# Designing a nanobody against TusB

The starting design is a 126-residue nanobody that sits against helices, strands and loops of TusB, a sulfurtransferase complex subunit from Methylomonas. All structures and binding effects here are computed, and none has been tested experimentally.

Target sequence: MLHLLSQLPLQAEVFARMAPGDDIVLLDATVCGALRGHQDNRLLQQVMARACQVYAMRDMVEAYGLQAGRLLPGVEPIDYAGLVELTVKHPAIHSWC

Starting nanobody: QVQLVESGGGLVQAGDSLRLSCAASGRTSGTTVTAWFRQAPGKEREFVAAINWSGGNTYYADSVRGRFTISKDNAKNTVNLRMNSLKSEDTAIYYCAALEFPRDSSGRIVGIALYWGQGTQVTVSS

Predicted complex (target, then binder):
């Protein structure tokens, strides 16, 4: 399943619904939650430890004035080409508002 | 809702060039990316190239980098794929795809939508 997150703070209940092999894309303000030292880093680390991959939209990271080098290790910046491929890869997509 | 119509496919010989066009009628400012995918007989659909509408950034699969050029015309709502130095392995149905982020009344992203065209056949004979 592909999960889209667009609101902070990140909620543990949402992450509890994610399974191994799921992909997660951070959109809008949620890219800030992947900045090293942010309070929500723990939830991202826990989900990655359960074999989920976390992505942050590169253009949104840059729009918030962040550098990709400051992101939590394991969070991968992704371009729109990669996002399109994720939407093709996953038959089910869920947006967590 | 965006509607996508591909054109420009055909039968060509190896080494030839072709130009594909995607007419993206009904495109709104919410469309962020238009991409080309292709599907060869018996294979999975694969990414070819993409272009971001706002910044014009382009992205290419390694198999086409340096041979294919994606471009856009914002005024005409069209995206073009110029394919040079065609090879038999480029034979496929080429699909245009558009990616949109639906937003609510407060401007928050509430989903993602991927729309597909009908496809145009490209056949490269050796």
């Amino acid at each position: 399943m592909l999960h889209l997150l667009s609101q902070l703070p990140l909620q543990a209940e949402v992450f509890a619904r994610m399974a191994p092999g799921d992909d997660i894309v951070l959109l809008d303000a949620t890219v800030c939650g992947a900045l090293r030292g942010h309070q929500d880093n723990r939830l991202l680390q826990q989900v990655m430890a359960r074999a989920c991959q976390v992505y942050a939209m590169r253009d949104m990271v840059e729009a918030y004035g962040l550098q990709a080098g400051r992101l939590l290790p394991g969070v991968e910046p992704i371009d729109y080409a990669g996002l399109v491929e994720l939407t093709v890869k996953h038959p089910a997509i869920h947006s967590w508002c | 809702q965006v509607q996508l119509v591909e054109s420009g496919g055909g039968l060509v010989q190896a080494g030839d060039s072709l130009r594909l066009s995607c007419a993206a009628s009904g495109r709104t400012s919410g469309t962020t990316v238009t991409a080309w995918f292709r599907q060869a007989p018996g294979k999975e659909r694969e990414f070819v190239a993409a272009i971001n509408w706002s910044g014009g950034n382009t992205y290419y699969a390694d198999s086409v980098r340096g041979r294919f050029t994606i471009s856009k015309d914002n005024a005409k709502n069209t995206v073009n794929l110029r394919m040079n130095s065609l090879k038999s392995e480029d034979t496929a149905i080429y699909y245009c795809a558009a990616l949109e982020f639906p937003r609510d009344s407060s401007g928050r992203i509430v989903g993602i939508a991927l729309y597909w065209g009908q496809g145009t056949q490209v056949t490269v004979s050796s």

Numbering is sequential along each chain. The nanobody's framework residues Phe37, Phe47 and Trp116 rest on a helical surface spanning target Ala81 to Val88. CDR1 meets target Tyr80, CDR2 meets target Asp79, and the long CDR3 loop reaches across to target Ser6 and Ser95.

Each candidate carries mutations in the incumbent, the best nanobody so far.

## 1. Positions 99, 112 and 114

Problem: Tryptophan goes in place of Leu99, asparagine in place of Ile112 and isoleucine in place of Leu114. Both leucines touch target Val84, while Ile112 covers target Leu4, Leu83, Thr87 and Ile93. What happens?

Solution: The candidate is predicted to bind worse and is dropped. It cannot be placed reliably on TusB, perhaps because polar asparagine suits a largely hydrophobic patch poorly.

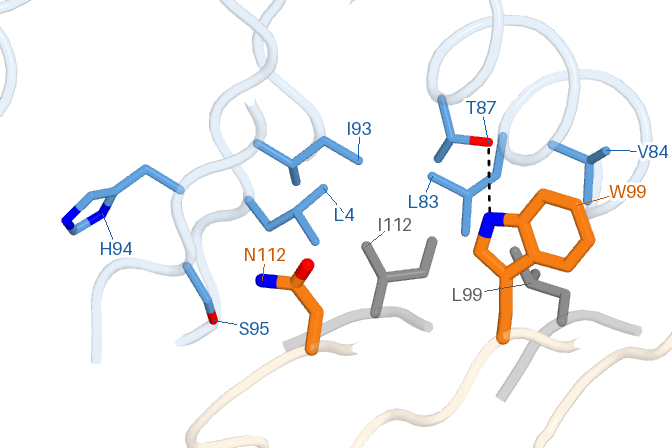
Asparagine in place of Ile112 and tryptophan in place of Leu99, with old side chains gray, new ones orange and target residues, including Leu83 and Val84, blue. Throughout, dashed lines are the polar contacts of just the one model drawn; the text counts only contacts that most of the models share.

## 2. Positions 33, 59 and 112

Problem: Val33 touches target Tyr80, Tyr59 target Asp79, and Ile112 the hydrophobic patch. What about histidine in place of Val33, tryptophan in place of Tyr59 and asparagine in place of Ile112?

Solution: Predicted binding is far worse, so the incumbent stays. Placement is again uncertain. The shared Asn112 is a suspect, though neither candidate isolates it.

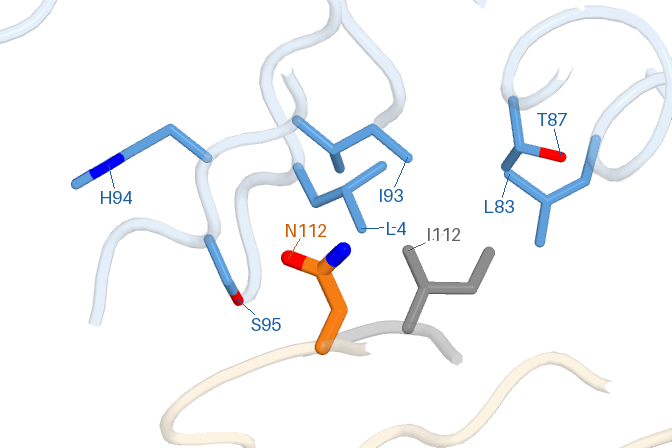
Asparagine in place of Ile112, near target Leu4, Leu83 and Ile93.

## 3. Positions 52 and 112

Problem: Asn52 grazes target Asp59 and Tyr80, and Ile112 occupies the hydrophobic patch. How do glutamate in place of Asn52 and leucine in place of Ile112 fare?

Solution: This candidate is predicted to bind better and becomes the incumbent. Glu52 rests on target Tyr80, while Leu112 keeps target Leu4, Leu83 and Thr87. Either mutation may improve the fit.

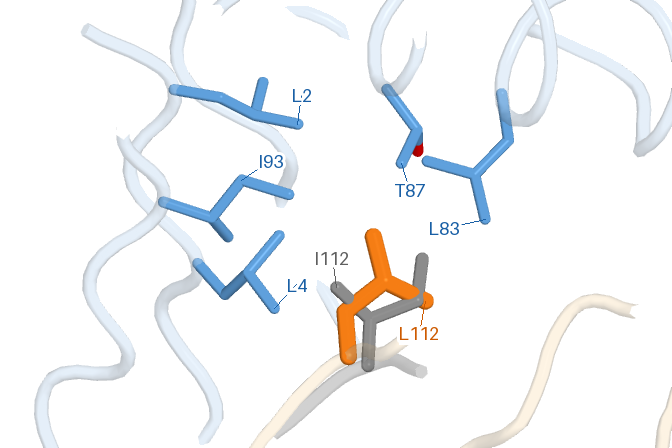
Leucine in place of Ile112, near target Leu4, Leu83 and Thr87.

## 4. Positions 110 and 112

Problem: Val110 touches target Cys97 and makes a backbone hydrogen bond to target Ser95; Leu112 covers the patch. What follows from leucine in place of Val110 and isoleucine in place of Leu112?

Solution: Predicted binding is about the same, and the incumbent remains. Leu110 loses the hydrogen bond while Ile112 regains target Ile93, changes that may offset each other.

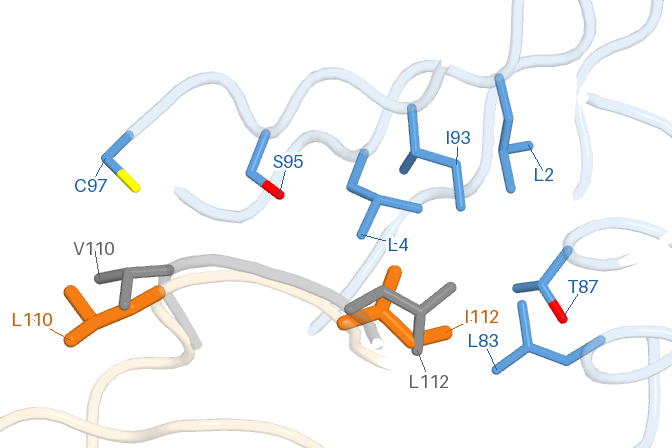
Leucine in place of Val110 and isoleucine in place of Leu112, near target Ile93, Ser95 and Cys97.

## 5. Positions 32, 59 and 101

Problem: Thr32 touches target Tyr80, Tyr59 target Asp79 and Ala81, and Phe101 target Leu27, Tyr80 and Leu83. What about phenylalanine in place of Thr32, leucine in place of Tyr59 and tyrosine in place of Phe101?

Solution: The combination is predicted to bind worse and is set aside. Phe32 and Tyr101 lose their packing against target Tyr80, and Leu59 loses target Asp79, suggesting a looser fit there.

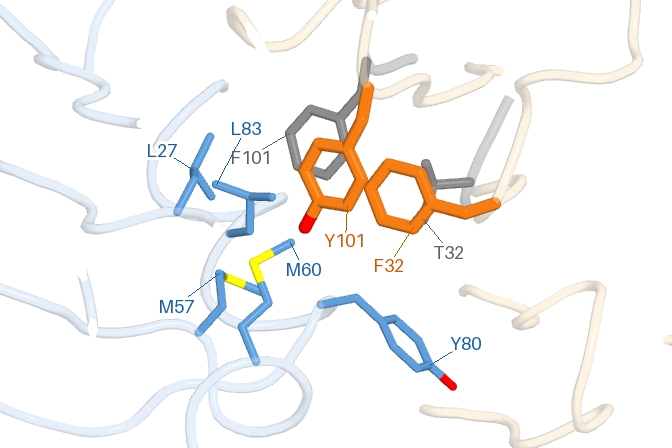
Phenylalanine in place of Thr32 and tyrosine in place of Phe101, near target Met60, Tyr80 and Leu83.

## 6. Positions 52, 59 and 114

Problem: Leucine goes in place of both Glu52 and Tyr59, which together cover target Asp79 to Ala81. Methionine goes in place of Leu114, which touches target Thr87. What is the effect?

Solution: Far worse binding is predicted, leaving the incumbent in place. With no dependable model of the complex, contacts cannot explain why.

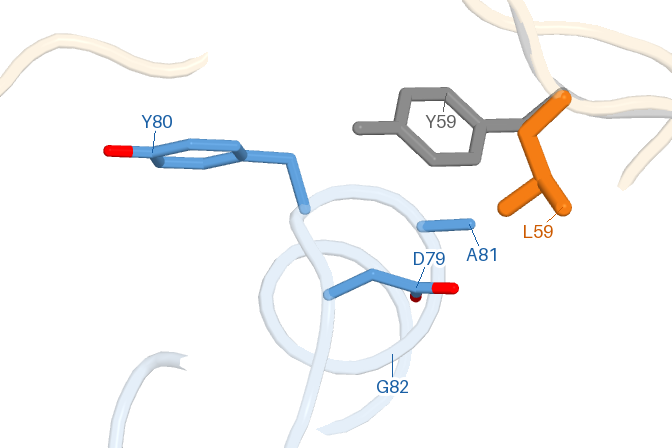
Leucine in place of Tyr59, overlaid on the earlier design's pose near target Asp79 and Ala81.

## 7. Position 32

Problem: Thr32 lies against target Tyr80. What does valine in its place do?

Solution: The nanobody is predicted to bind better, and Val32 is carried forward. It still touches target Tyr80. Trading a hydroxyl for a methyl at nearly constant size probably suits the aromatic ring.

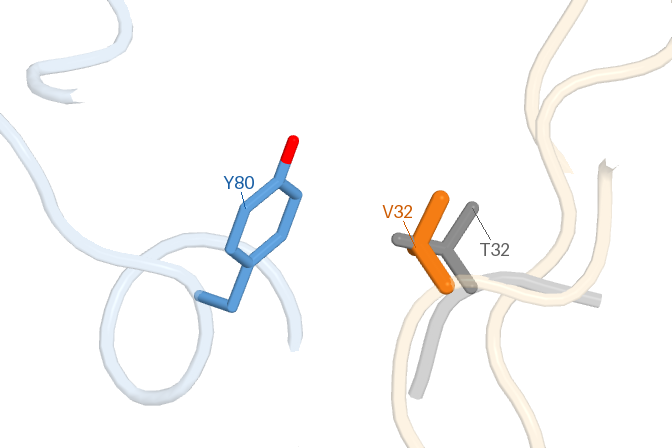
Valine in place of Thr32, beside target Tyr80.

## 8. Positions 52 and 112

Problem: Glu52 touches target Tyr80, and Leu112 target Leu4 and Leu83. What about asparagine in place of Glu52 and isoleucine in place of Leu112?

Solution: Predicted binding hardly changes, so the incumbent stays. Asn52 now packs against target Tyr80, and Ile112 adds target Thr87 and Ile93. With Val32 present, either pair seems adequate.

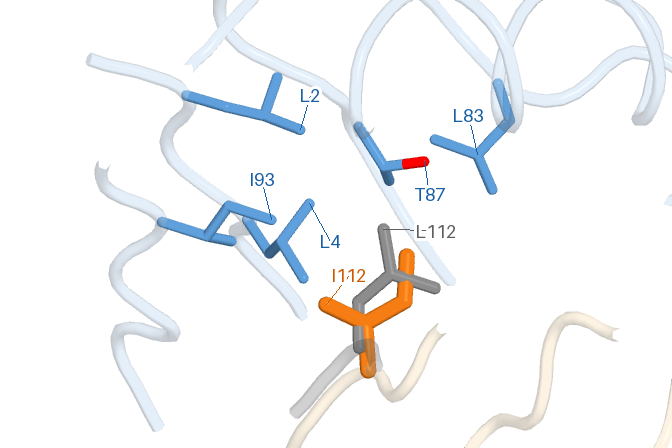
Isoleucine in place of Leu112, near target Leu4, Thr87 and Ile93.

## 9. Positions 33 and 101

Problem: Val33 and Phe101 share target Tyr80, and Phe101 also meets target Leu27 and Leu83. How do alanine in place of Val33 and tryptophan in place of Phe101 fare?

Solution: The candidate is predicted to bind worse and is discarded. Trp101 adds target Met57 and Met60 and a hydrogen bond to target Tyr80, but Ala33 scarcely reaches that ring and Ile109 loses its bond to target Ser6. The losses may outweigh the gains.

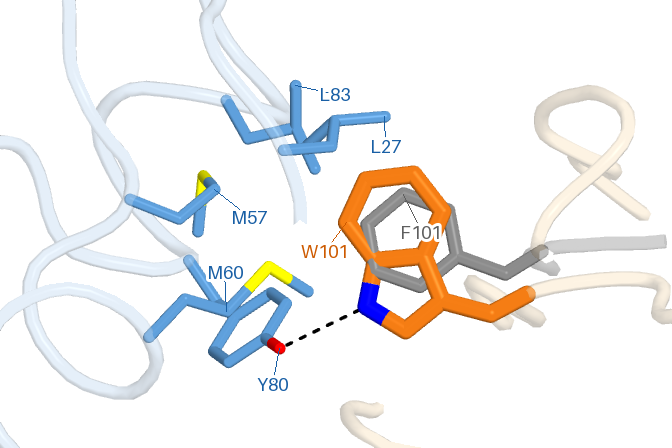
Tryptophan in place of Phe101, near target Met57, Met60 and Tyr80.

## 10. Positions 59 and 109

Problem: Tyr59 covers target Asp79 and Ala81. Ile109 touches target Leu27 and Asp28, with a backbone hydrogen bond to target Ser6. What about methionine in place of Tyr59 and leucine in place of Ile109?

Solution: Worse binding is predicted, and neither is kept. Met59 preserves its contacts, but CDR3 loses its backbone bonds to target Ser6 and Ser95. Isoleucine's branching may help position the loop.

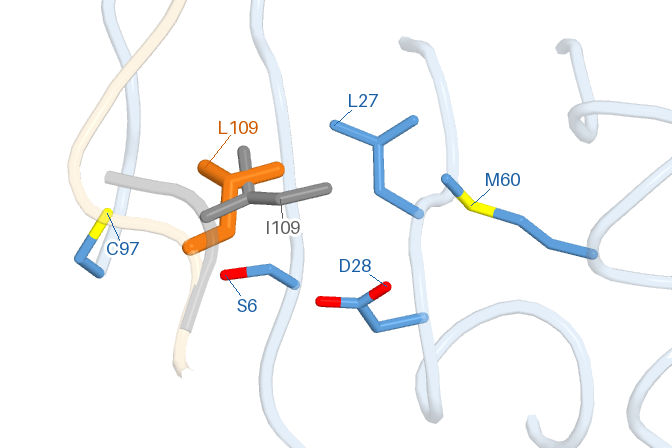
Leucine in place of Ile109, near target Ser6, Leu27 and Asp28.

## 11. Positions 59 and 111

Problem: Tyr59 touches target Asp79 and Ala81, while Gly111 skims target Leu4 and Ser95. What comes of histidine in place of Tyr59 and lysine in place of Gly111?

Solution: The incumbent holds, as this candidate is predicted to bind worse. His59 retains both partners, Lys111 gains none, and Ile109 loses its bond to target Ser6. Lysine may disturb the loop.

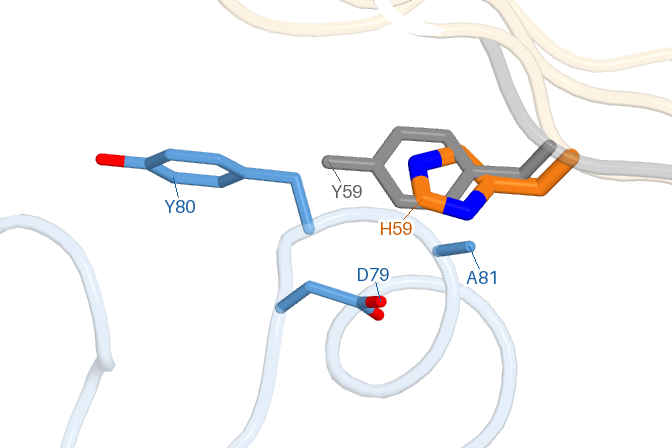
Histidine in place of Tyr59, near target Asp79 and Ala81.

## 12. Positions 52 and 103

Problem: Glu52 rests on target Tyr80. Arg103, initially salt-bridged to target Asp28, now only brushes it. What about isoleucine in place of Glu52 and threonine in place of Arg103?

Solution: This version is predicted to bind far worse and is dropped. Ile52 keeps target Tyr80, and Thr103 has no lasting contact. Removing a positive charge near target Asp28 may matter, but the contacts hardly explain so large a decline.

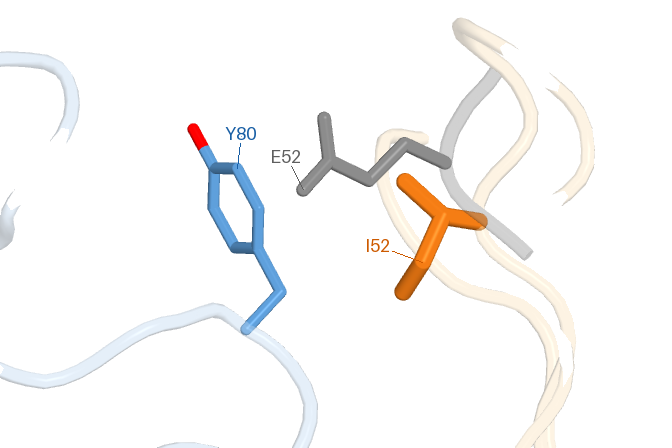
Isoleucine in place of Glu52, beside target Tyr80.

## 13. Positions 31 and 99

Problem: Thr31 has no consistent partner, while Leu99 touches target Leu83, Val84 and Thr87. How do isoleucine in place of Thr31 and valine in place of Leu99 fare?

Solution: Predicted to bind better, this becomes the incumbent. Ile31 remains unengaged and Val99 gives up target Leu83, yet the nanobody's Val33 and Ala35 gain target Val84. The smaller valine may let the helix settle closer, although Ile31 could also contribute.

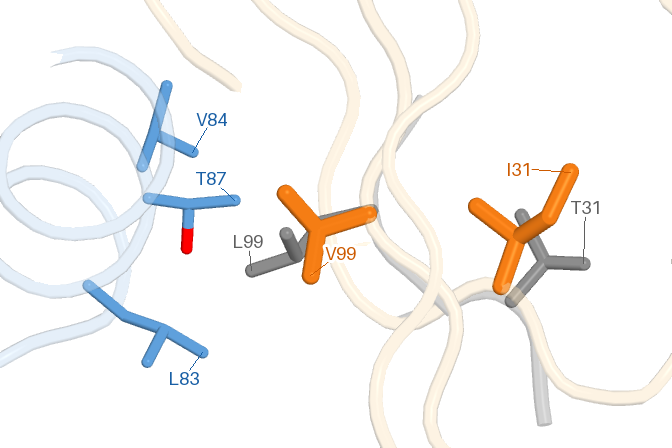
Isoleucine in place of Thr31 and valine in place of Leu99, with target Leu83, Val84 and Thr87.

## 14. Position 32

Problem: Val32 packs against target Tyr80. What does leucine in its place do?

Solution: The result is predicted to bind far worse, so valine stays. Leu32 still meets the ring, but Ala35 and Leu114 lose contacts with the target helix, and Glu52 approaches the like-charged target Asp79. The longer side chain probably shifts the nanobody.

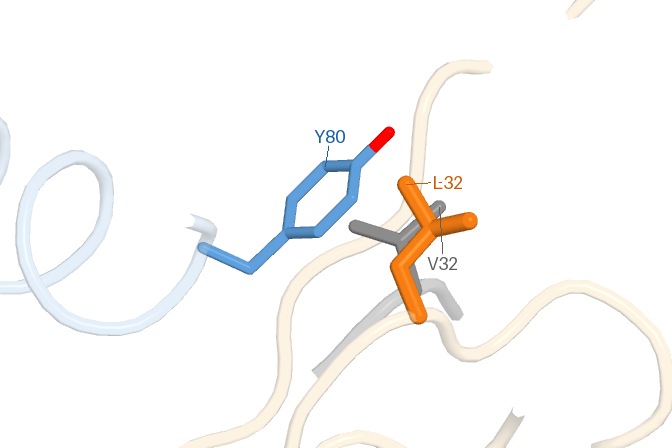
Leucine in place of Val32, beside target Tyr80.

## 15. Positions 52 and 59

Problem: Glu52 and Tyr59 span target Asp79 to Ala81. What about tyrosine in place of Glu52 and arginine in place of Tyr59?

Solution: Predicted binding is far worse, and the incumbent remains. Tyr52 hydrogen-bonds to the backbone of target Tyr80, and Arg59 forms salt bridges with target Asp79 and Glu85. However, contacts elsewhere with target Val84 and Val88 are lost, and that nonpolar packing may matter more.

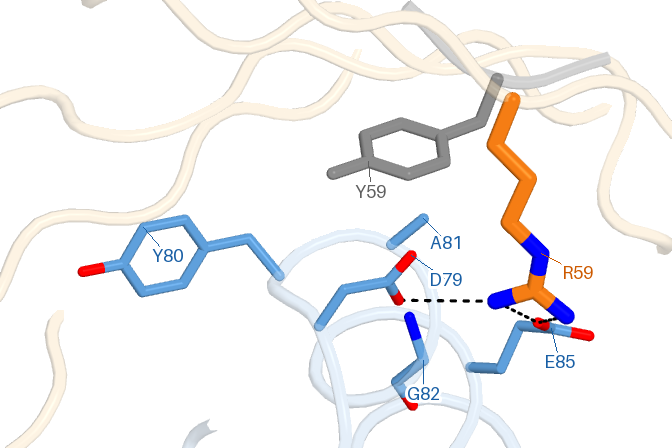
Arginine in place of Tyr59, near target Asp79 and Glu85.

## 16. Position 111

Problem: Gly111 lightly touches target Leu4 and Ser95. What happens with phenylalanine in its place?

Solution: The candidate is predicted to bind far worse, so glycine is retained. Phe111 merely grazes target Ser95, and Leu114 loses target Val88. As with lysine, the loop may miss glycine's small size or backbone freedom.

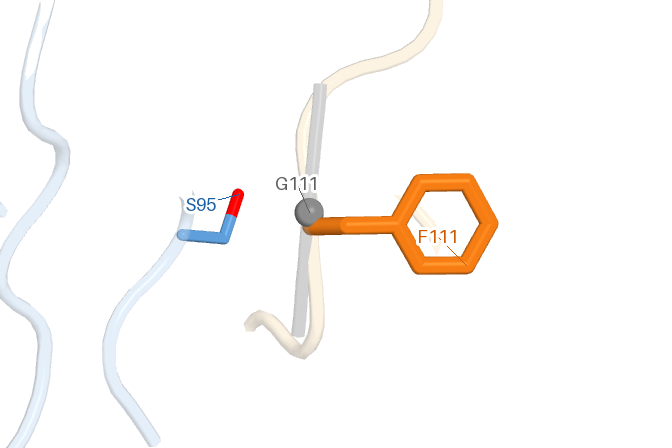
Phenylalanine in place of Gly111, near target Ser95.

## 17. Position 101

Problem: Phe101 sits among target Leu27, Met60, Tyr80 and Leu83. How does arginine fare in its place?

Solution: Far worse binding is predicted, and phenylalanine stays. No trustworthy placement emerges, plausibly because burying a charge in this hydrophobic pocket is costly.

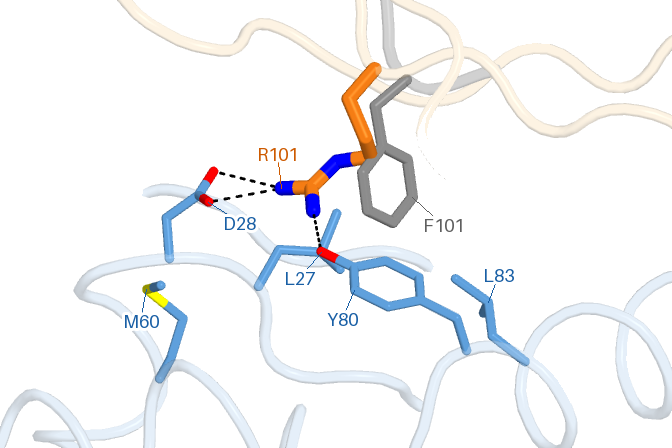
Arginine in place of Phe101, near target Leu27, Met60 and Tyr80.

## 18. Positions 102, 110 and 113

Problem: Pro102 and Ala113 lack stable contacts, and Val110 now just brushes target Ser95 and Cys97. What about valine in place of Pro102, threonine in place of Val110 and histidine in place of Ala113?

Solution: This candidate is predicted to bind better, and all three mutations are kept. Thr110 restores the backbone bond to target Ser95 and packing against target Cys97. Val102 and His113 stay unengaged but may shape the loop, so the credit cannot be assigned.

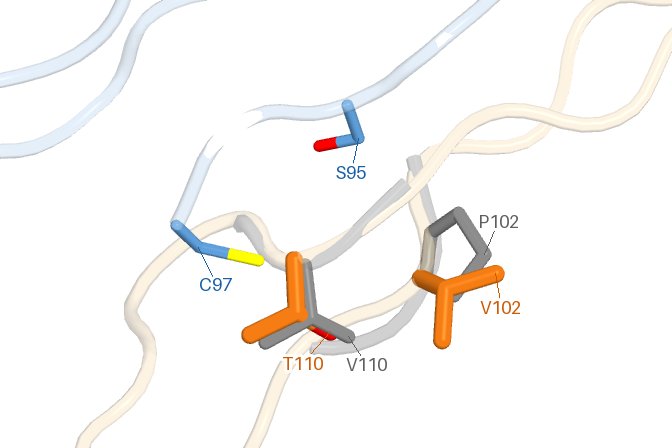
Threonine in place of Val110 and valine in place of Pro102, with target Ser95 and Cys97.

## What TusB wants from a binder

Candidate 18 is the best overall and is predicted to bind far better than the start. It carries Ile31, Val32, Glu52, Val99, Val102, Thr110, Leu112 and His113.

Final nanobody: QVQLVESGGGLVQAGDSLRLSCAASGRTSGIVVTAWFRQAPGKEREFVAAIEWSGGNTYYADSVRGRFTISKDNAKNTVNLRMNSLKSEDTAIYYCAAVEFVRDSSGRITGLHLYWGQGTQVTVSS

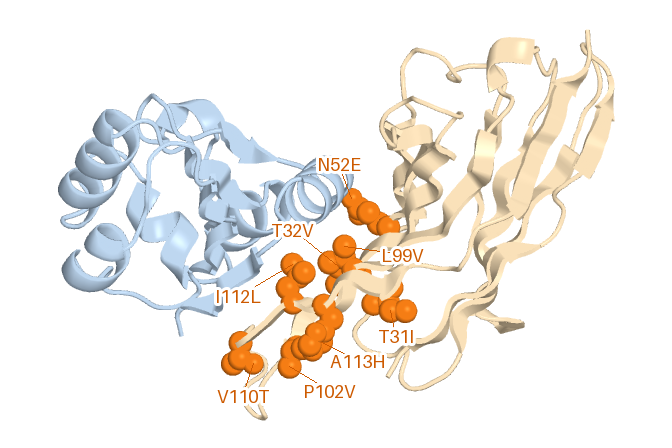
The final complex, with TusB pale blue, the nanobody pale orange and side chains that differ from the start as orange spheres.

The predictions favor close nonpolar packing from target Tyr80 to Val88, supplied by compact valines at nanobody positions 32, 33 and 99 and the framework aromatics. They favor phenylalanine at 101, and leucine or isoleucine at 112 against target Leu4 and Leu83. The nanobody's Ile109, Thr110 and Gly111 appear to suit backbone bonding to target Ser6 and Ser95.

Glutamate or asparagine serves at nanobody position 52. Tyr59 and Arg103 look prudent to keep, though neither is changed alone. The predictions discourage extra bulk at 32 or 111, charge at 101, probably a polar side chain at 112, and new polar contacts that come at the expense of existing packing.